The binder covers a mostly helical surface of a DUF1488 family protein from Paraburkholderia, where an exposed hydrophobic patch lies among charged side chains.

Target sequence: MQSEIESDVAITADRQAVNFTVKVRGRPVYCSVTRQALEEWFWLPKQASDEKLLKAFFDGVNRISAVATRKSLRTGTGESRLVLEKRDFEIGI

Starting binder, a 75-residue minibinder: SRAELEAEANRLLVRALRLLHEVEQGRGDVDELRRVFREFARVARASGSASLEKIVKSLKKELEEAGIEVDEANQ

Predicted complex (target, then binder):
Amino acid sequence: MQSEIESDVAITADRQAVNFTVKVRGRPVYCSVTRQALEEWFWLPKQASDEKLLKAFFDGVNRISAVATRKSLRTGTGESRLVLEKRDFEIGI
Amino acid sequence: SRAELEAEANRLLVRALRLLHEVEQGRGDVDELRRVFREFARVARASGSASLEKIVKSLKKELEEAGIEVDEANQ
């Protein structure tokens, strides 16, 4: 199964997450990944600038996309944004 | 307006970092990345935002560390 990050990547207004969209089975799934997850799993320094936040996101984009796709398939898509938290990246999940 | 310039700069920043990731993976368009960086720098400076100008310098350093020569001051 192949997923792509769409071009709508953006930092949330409160700067605590990065919003993105993956395409799962041809349909858009609206997601976010928390800053805390990026700090834990993608080496983002605390209080990092917007550039470093986006860099960490793109450095990890293949893993983030795969985790989003897997969570989407496991839990289904609802009306709310699918949120990837640090626990979603734990090994063996 | 200033808000519009900042929004455009942020969109260009996202595009530049996506392109850098693709280049680091061996499939990116380095010439497009250089063009996007130049446009980002121009828009960031036009906005008057000190924080965006700091980002221009940080991004330039990252591109150079990745082996990508860039020109921010082609006026």
């Amino acid at each position: 199964m192949q997923s792509e990050i769409e071009s709508d990547v953006a930092i949330t207004a409160d700067r605590q997450a990065v919003n993105f969209t993956v395409k799962v089975r041809g349909r858009p799934v609206y997601c976010s990944v928390t800053r805390q997850a990026l700090e834990e799993w993608f080496w983002l320094p605390k209080q990092a600038s917007d550039e470093k936040l986006l860099k960490a996101f793109f450095d990890g984009v293949n893993r983030i996309s795969a985790v989003a796709t897997r969570k989407s398939l496991r839990t289904g898509t609802g009306e709310s944004r699918l949120v990837l938290e640090k626990r979603d990246f734990e090994i063996g999940i | 307006s200033r808000a519009e310039l900042e929004a455009e700069a942020n969109r260009l920043l996202v595009r530049a970092l996506r392109l850098l990731h693709e280049v680091e993976q061996g499939r990116g368009d380095v010439d497009e990345l250089r063009r996007v960086f130049r446009e980002f720098a121009r828009v960031a400076r036009a906005s008057g935002s000190a924080s965006l100008e700091k980002i221009v310098k940080s991004l330039k350093k990252e591109l150079e560390e990745a082996g990508i020569e860039v020109d921010e001051a082609n006026q």

The binder's first helix lies across target Leu54 and Phe58, while its third faces target Glu51 and Lys55. All structures and binding outcomes here are computed predictions, not measurements. Each round mutates the parent sequence, the best binder so far.

## Round 1: E62T

Binder Glu62, in helix 3, rests against target Lys55 and near the like charge of target Glu51. Which way does E62T move binding?

Prediction: Sharply upward.

Thr62 keeps the Lys55 contact and hydrogen-bonds to Glu51, against which binder Leu59 now packs in place of Ile55. Replacing a long acidic side chain may ease the fit beside Glu51. E62T enters the parent sequence.

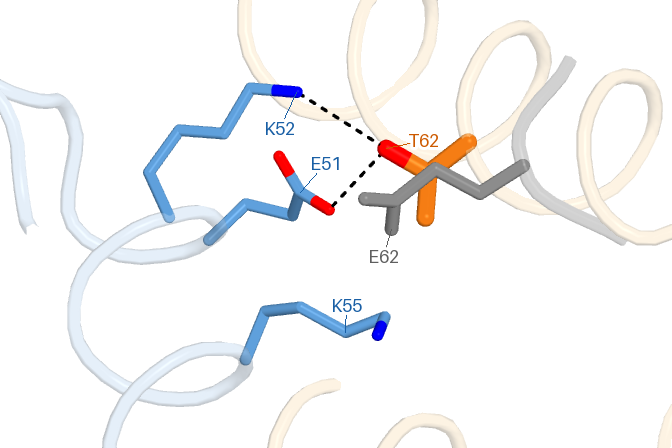
E62T beside target Glu51, Lys52 and Lys55, with the old side chain gray, the new one orange and target residues blue. These views use one predicted model apiece and draw its polar contacts as dashes; the description keeps to bonds found in a majority of the models.

## Round 2: I55Y/S58Y

In helix 3, binder Ile55 grazes target Asp50 and Glu51, and binder Ser58 hydrogen-bonds to Glu51. Could I55Y/S58Y weaken the interaction?

Prediction: Yes, severely.

The variant has no reliable bound position. Two aromatic rings may crowd this edge, though neither can be blamed separately. The parent sequence stays.

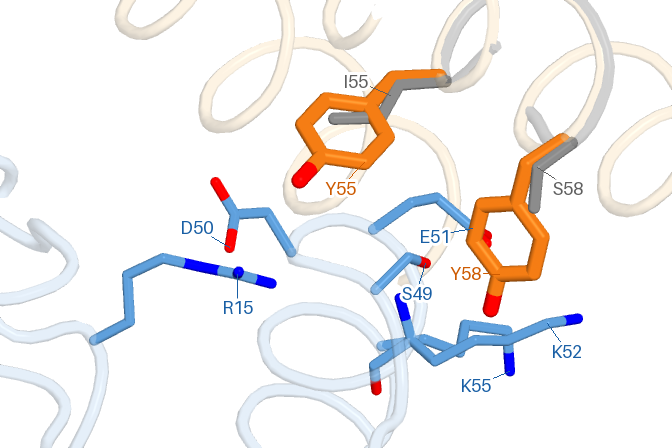
I55Y/S58Y laid onto the parent's pose, near target Asp50, Glu51 and Lys55.

## Round 3: T62D

Binder Thr62 hydrogen-bonds to target Glu51 and touches target Lys55. Is T62D likely to reinforce the interaction?

Prediction: No, it is likely left as is.

Asp62 loses both contacts and brings a negative charge near Glu51, while binder Ile55 packs there again. Charge repulsion alone therefore cannot explain round 1; the length of glutamate may have mattered too. Thr62 stays.

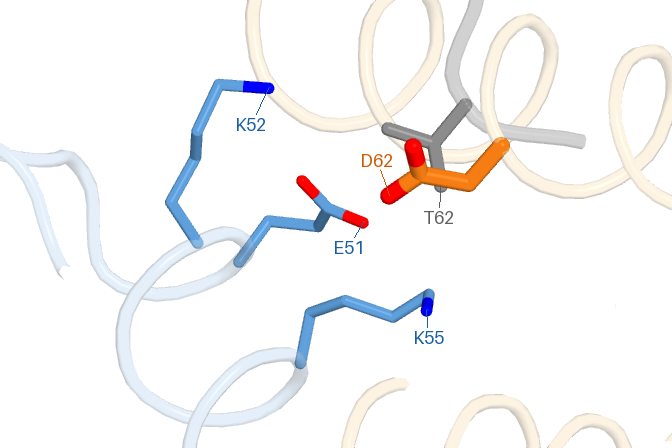
T62D beside target Glu51, Lys52 and Lys55.

## Round 4: N10R/L17V/S51E

Binder Asn10 (helix 1) and Ser51 (helix 3) make no lasting target contact. Binder Leu17 (helix 1) sits against target Glu51, Leu54, Lys55 and Phe58. Would N10R/L17V/S51E hurt the binder's grip?

Prediction: No, it would improve it.

Binder Arg10 forms a salt bridge with target Asp50, and binder Glu51 with target Arg15, although each also nears a like charge. The smaller Val17 still reaches Leu54, Lys55 and Phe58. Charge pairing or a snugger fit could be responsible, and all three mutations are carried forward.

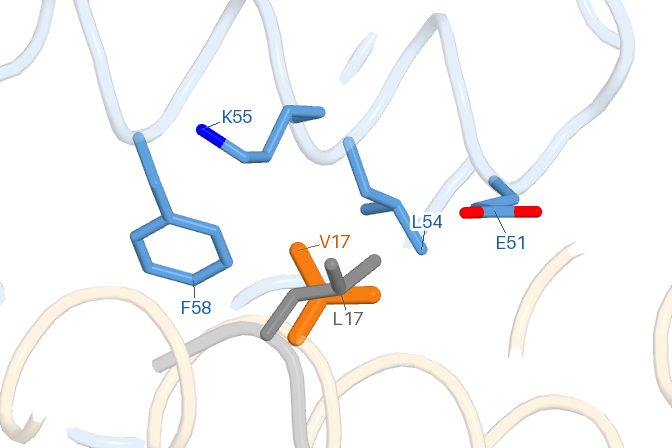
L17V against target Glu51, Leu54, Lys55 and Phe58.

## Round 5: I55L/T62M

Binder Ile55 brushes target Ser49, Asp50 and Glu51, and binder Thr62 hydrogen-bonds to that glutamate. What does I55L/T62M do to affinity?

Prediction: It raises it.

Leu55 packs against Asp50, and Met62 spreads over target Glu51, Lys52 and Lys55. The hydrogen bonds from binder positions 58 and 62 disappear, so better packing plausibly outweighs them: even charged residues offer carbon stems for a flexible hydrophobic side chain to lie on. Both mutations join the parent sequence.

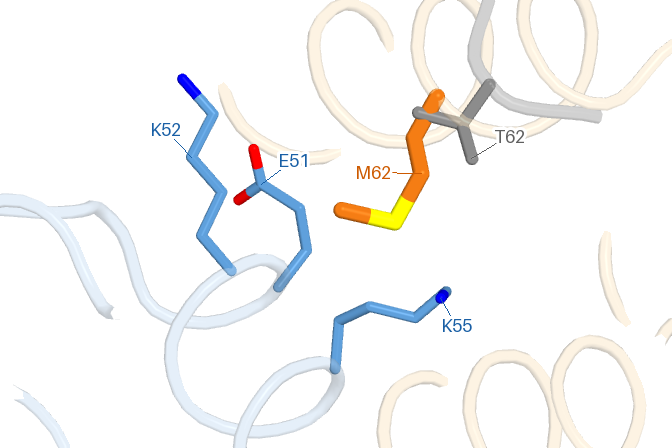
T62M beside target Glu51, Lys52 and Lys55.

## Round 6: R18V

Binder Arg18, in helix 1, lies against target Phe58. Is R18V enhancing, neutral or detrimental to affinity?

Prediction: Detrimental.

Val18 still touches Phe58 and adds target Glu6, so the contacts alone do not explain the loss. A short, branched, uncharged residue may suit this ring and nearby acid less well, and valine is also a poorer helix former. Arg18 stays.

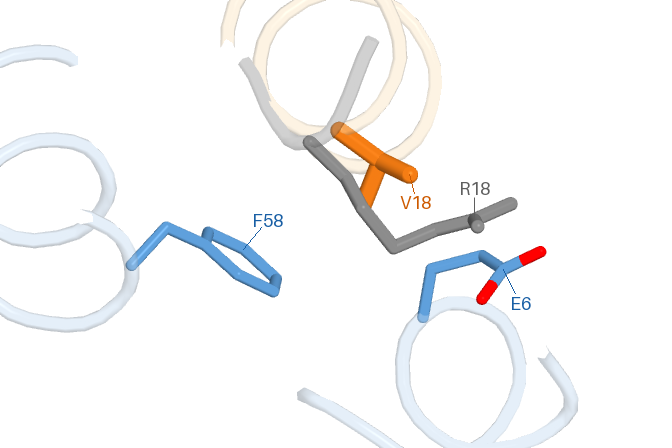
R18V beside target Glu6 and Phe58.

## Round 7: R18K

Again the starting point is binder Arg18 on target Phe58. In which direction does R18K shift binding?

Prediction: Neither up nor down.

Lys18 keeps the Phe58 contact and forms a salt bridge with target Glu6. Together with the valine result, this suggests that a long, positive side chain suits the position. The parent sequence keeps arginine.

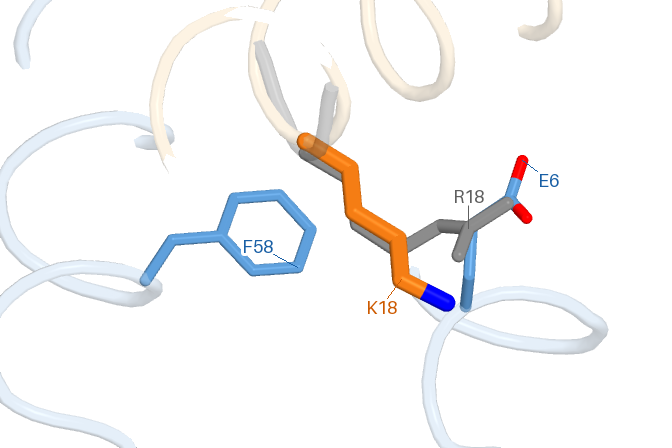
R18K beside target Glu6 and Phe58.

## Round 8: L59R/M62Y

In helix 3, binder Leu59 only skims target Glu51, while binder Met62 covers target Glu51, Lys52 and Lys55. Could L59R/M62Y weaken the interaction?

Prediction: Yes, greatly.

No convincing complex emerges. A rigid ring may not fit where methionine bends, or arginine may disturb the helix's packing; the two cannot be separated. Neither is kept.

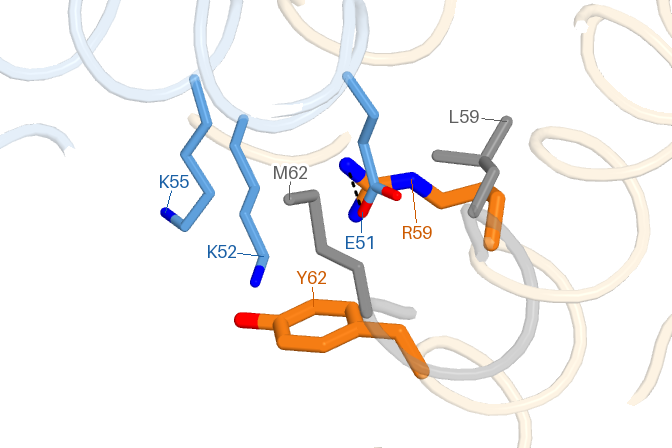
L59R/M62Y near target Glu51, Lys52 and Lys55.

## Round 9: R10K/E51R/S58T

Binder Arg10 pairs with target Asp50, binder Glu51 pairs with target Arg15, and binder Ser58 touches target Glu51. Is R10K/E51R/S58T likely to reinforce the interaction?

Prediction: No, it is likely undermined badly.

Lys10 makes no steady contact, and Thr58 packs where serine did. Binder Arg51 takes over the bridge to Asp50 but presses against the positive Arg15. That charge reversal is a plausible cause, though it is not tested alone. The parent sequence stands.

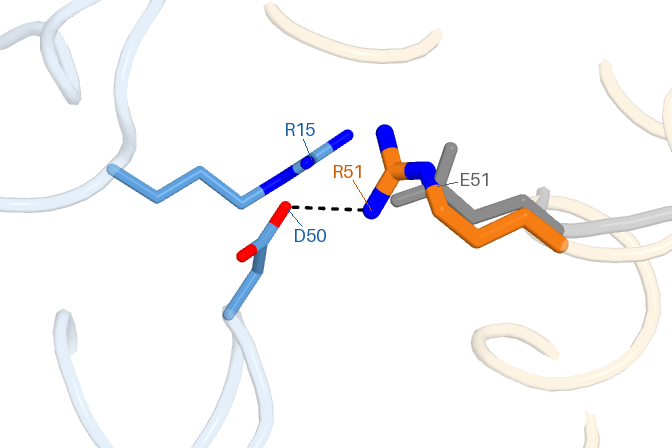
E51R beside target Arg15 and Asp50.

## Round 10: R10K/L13F/L55Q

Binder Arg10 and Leu55 both meet target Asp50, and binder Leu13, in helix 1, packs against target Glu51 and Leu54. Would R10K/L13F/L55Q hurt the grip?

Prediction: Yes, it would weaken binding.

Lys10 again lacks a partner. Phe13 extends its contacts to Asp50, and Gln55 hydrogen-bonds to the same residue. These additions may fail to offset crowding or lost leucine packing, and the variant is set aside.

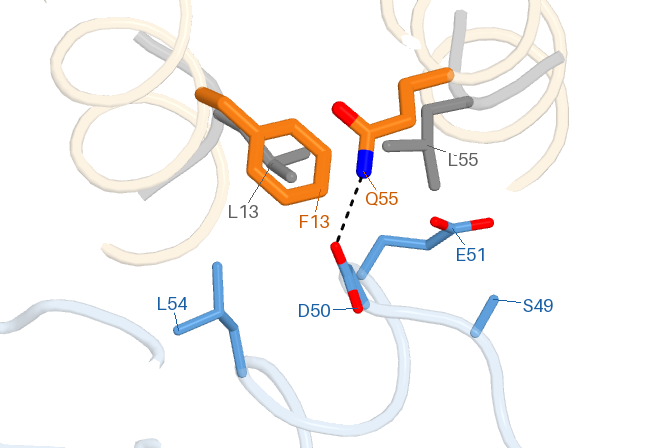
L13F/L55Q beside target Ser49, Asp50, Glu51 and Leu54.

## Round 11: L55R

Binder Leu55 leans on target Asp50. What does L55R do to affinity?

Prediction: It leaves it about the same.

Arg55 packs on target Glu51 and forms a salt bridge with it, while binder Arg10 loses its bridge to Asp50. One ion pair may simply be traded for another. Leu55 stays.

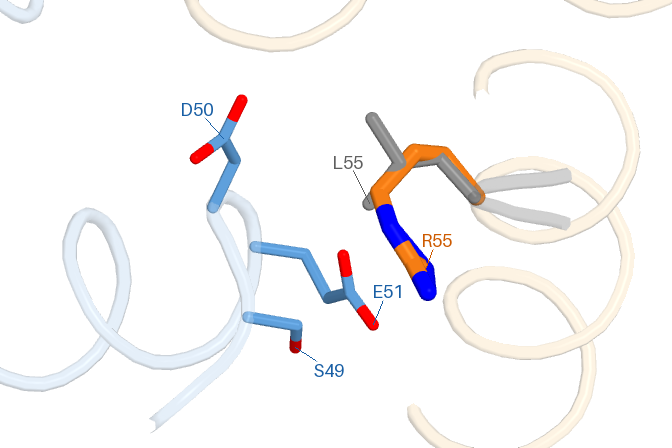
L55R beside target Ser49, Asp50 and Glu51.

## Round 12: R10M/V17D

Binder Arg10 bridges to target Asp50, and binder Val17 nestles among target Glu51, Leu54, Lys55 and Phe58. Is R10M/V17D enhancing, neutral or detrimental?

Prediction: Strongly detrimental.

The binder finds no dependable pose. Burying aspartate against a hydrophobic patch costs its hydration, which makes V17D the likelier cause, although R10M accompanies it. Both are dropped.

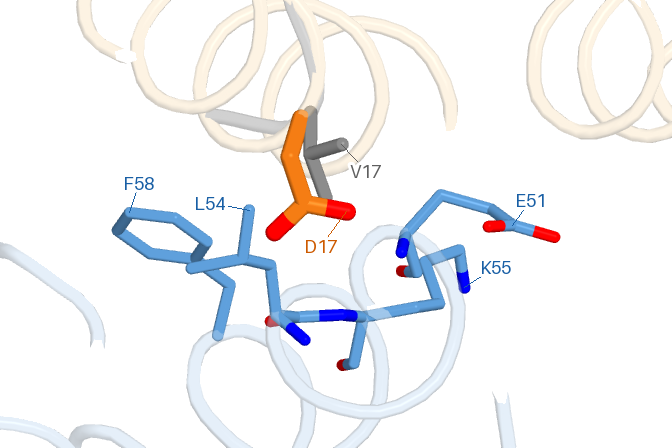
V17D laid onto the parent's pose, near target Glu51, Leu54, Lys55 and Phe58.

## Round 13: R27Q

Binder Arg27 sits in a loop and has no regular target contact. Which way does R27Q move binding?

Prediction: There is no clear shift.

Gln27 has no steady partner either, so this position probably lies outside the working interface. The parent sequence is unchanged.

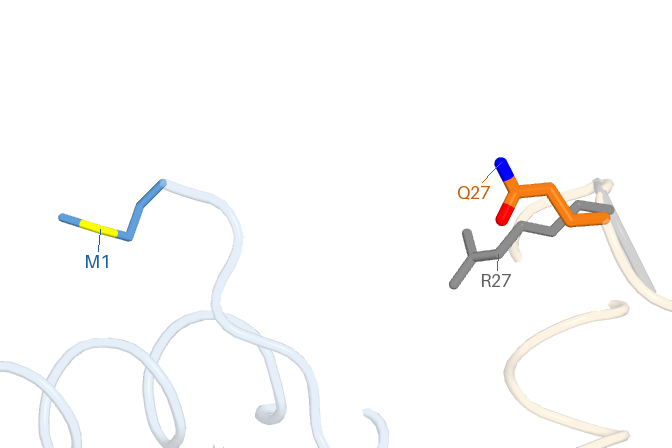
R27Q with target Met1.

## Round 14: S58E

Binder Ser58 rests on target Glu51. Could S58E weaken the interaction?

Prediction: Unlikely; it should stay similar.

Glu58 keeps that contact, now between like charges, and reaches target Lys52 for a salt bridge. Attraction and repulsion may cancel, or both may count for little. Ser58 stays.

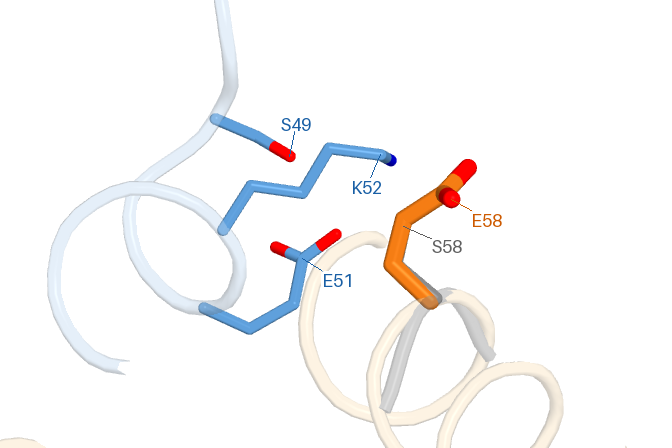
S58E beside target Ser49, Glu51 and Lys52.

## Round 15: S58D

Binder Ser58, touching target Glu51, now becomes a shorter acid. Is S58D likely to reinforce the interaction?

Prediction: No, it is likely unchanged.

Asp58 sits against Glu51 with no bridge to Lys52 to compensate. The position therefore seems fairly indifferent to negative charge, perhaps because water screens it. Serine is retained.

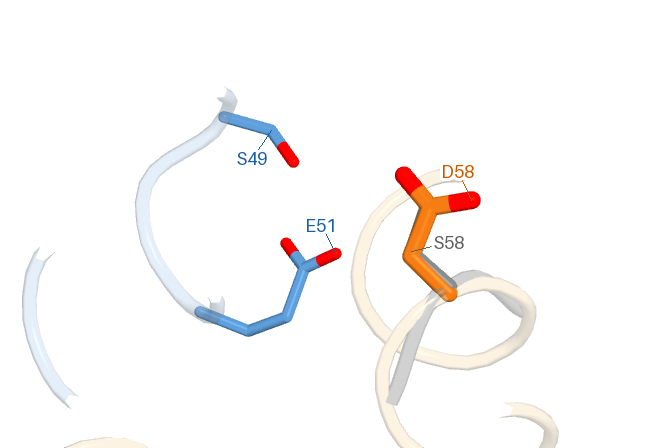
S58D beside target Ser49 and Glu51.

## Round 16: R10Q

Binder Arg10 pairs with target Asp50 while lying near target Arg15. Would R10Q hurt the grip?

Prediction: No, binding should hold steady.

Gln10 only brushes target Ala10 and Ile11, and binder Leu13 gains contact with Asp50. The salt bridge appears dispensable, perhaps because repulsion from Arg15 goes with it. This points toward the accompanying mutations in rounds 9, 10 and 12. Arg10 stays.

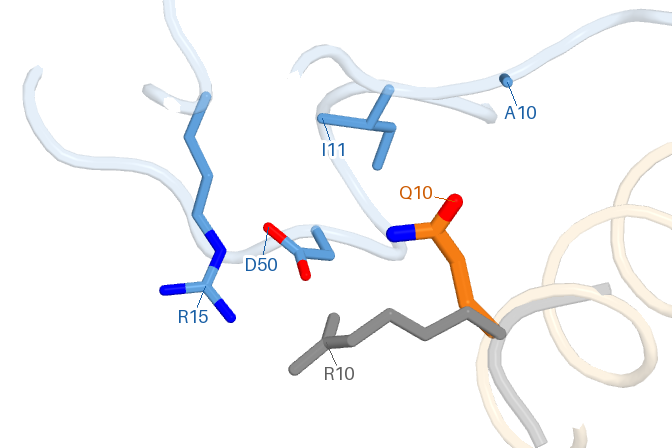
R10Q near target Ala10, Ile11, Arg15 and Asp50.

## Round 17: L55F/L59V/M62R

Binder Leu55 contacts target Asp50, binder Leu59 grazes target Glu51, and binder Met62 spans target Glu51, Lys52 and Lys55. What does L55F/L59V/M62R do to affinity?

Prediction: It reduces it steeply.

Phe55 packs on target Ser49 and Asp50, Val59 remains marginal, and Arg62 bridges to Glu51 while touching Lys55. However, binder Val17, Leu20 and Glu24 all lose target Lys55. The mutations in helix 3 may thus unseat helix 1, and none is kept.

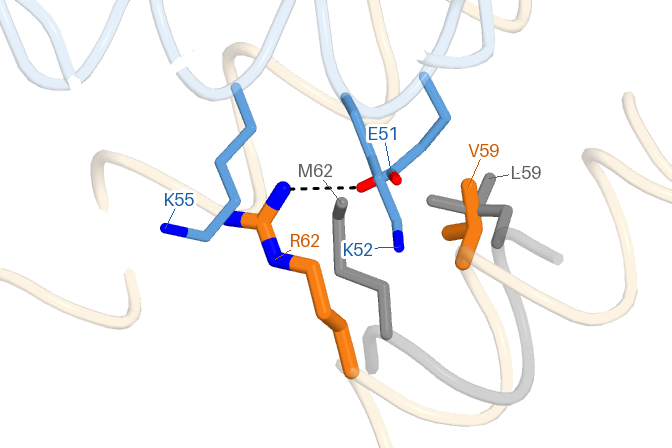
L59V/M62R beside target Glu51, Lys52 and Lys55.

## Round 18: R10N/L55I/M62D

Binder Arg10 and Leu55 engage target Asp50, and binder Met62 lies over target Glu51, Lys52 and Lys55. Is R10N/L55I/M62D enhancing, neutral or detrimental?

Prediction: Heavily detrimental.

Asn10 and Ile55 make only glancing contact. Asp62 bridges to Lys52 but nears target Glu51. Binder Leu20 loses target Lys55, and binder Glu51 loses target Arg15. Since aspartate matched threonine in round 3, giving up the leucine and methionine packing is a likelier reason than charge alone. The parent sequence stands.

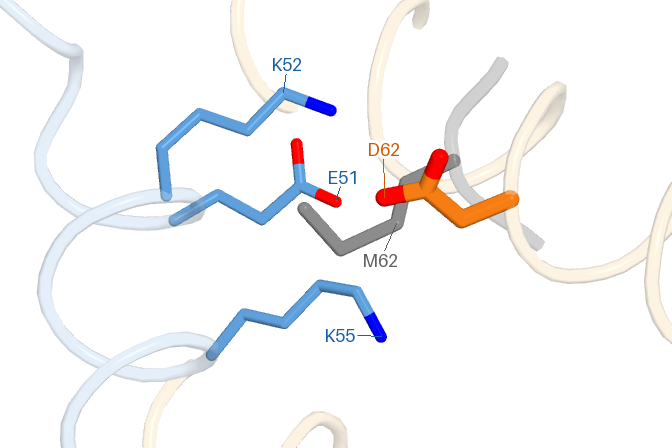
M62D beside target Glu51, Lys52 and Lys55.

## What this target wants

The best design comes from round 5 and carries N10R/L17V/S51E/I55L/E62M. It has a confidently modelled interface and is predicted to bind far better than the starting binder.

Final sequence: SRAELEAEARRLLVRAVRLLHEVEQGRGDVDELRRVFREFARVARASGSAELEKLVKSLKKMLEEAGIEVDEANQ

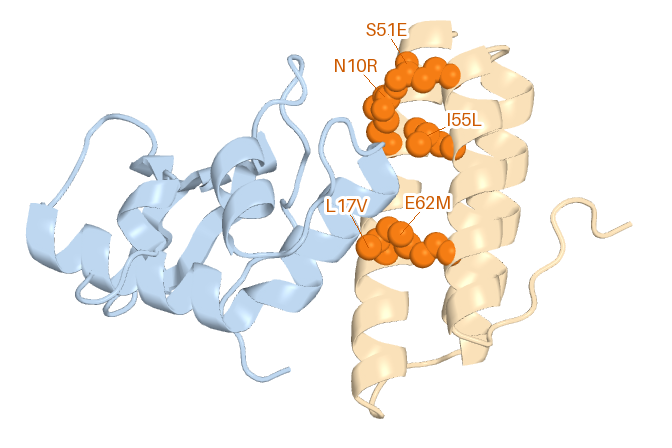
The final complex, with the target pale blue, the binder pale orange and side chains that differ from the start as orange spheres.

The predictions favor a compact hydrophobic center, with binder Leu13, Val14 and Val17 covering target Leu54 and Phe58. Binder His21 packs on Phe58 and hydrogen-bonds to its backbone, while binder Leu20 and Glu24 hold target Lys55. Of these, only positions 13 and 17 are varied, and never alone. Binder position 18 prefers a long positive side chain, arginine or lysine, to valine.

On helix 3, the predictions favor leucine or arginine at 55, flexible methionine at 62, and glutamate at 51 facing target Arg15. Binder positions 10, 27 and 58 tolerate some polar substitutions, and an added salt bridge is no guarantee of a predicted gain.

They argue against valine at binder position 18 and, from combined mutations only, against an acid at 17, a positive charge at 51, aromatic rings at 13, 55, 58 or 62, and changes that pull helix 1 off target Lys55.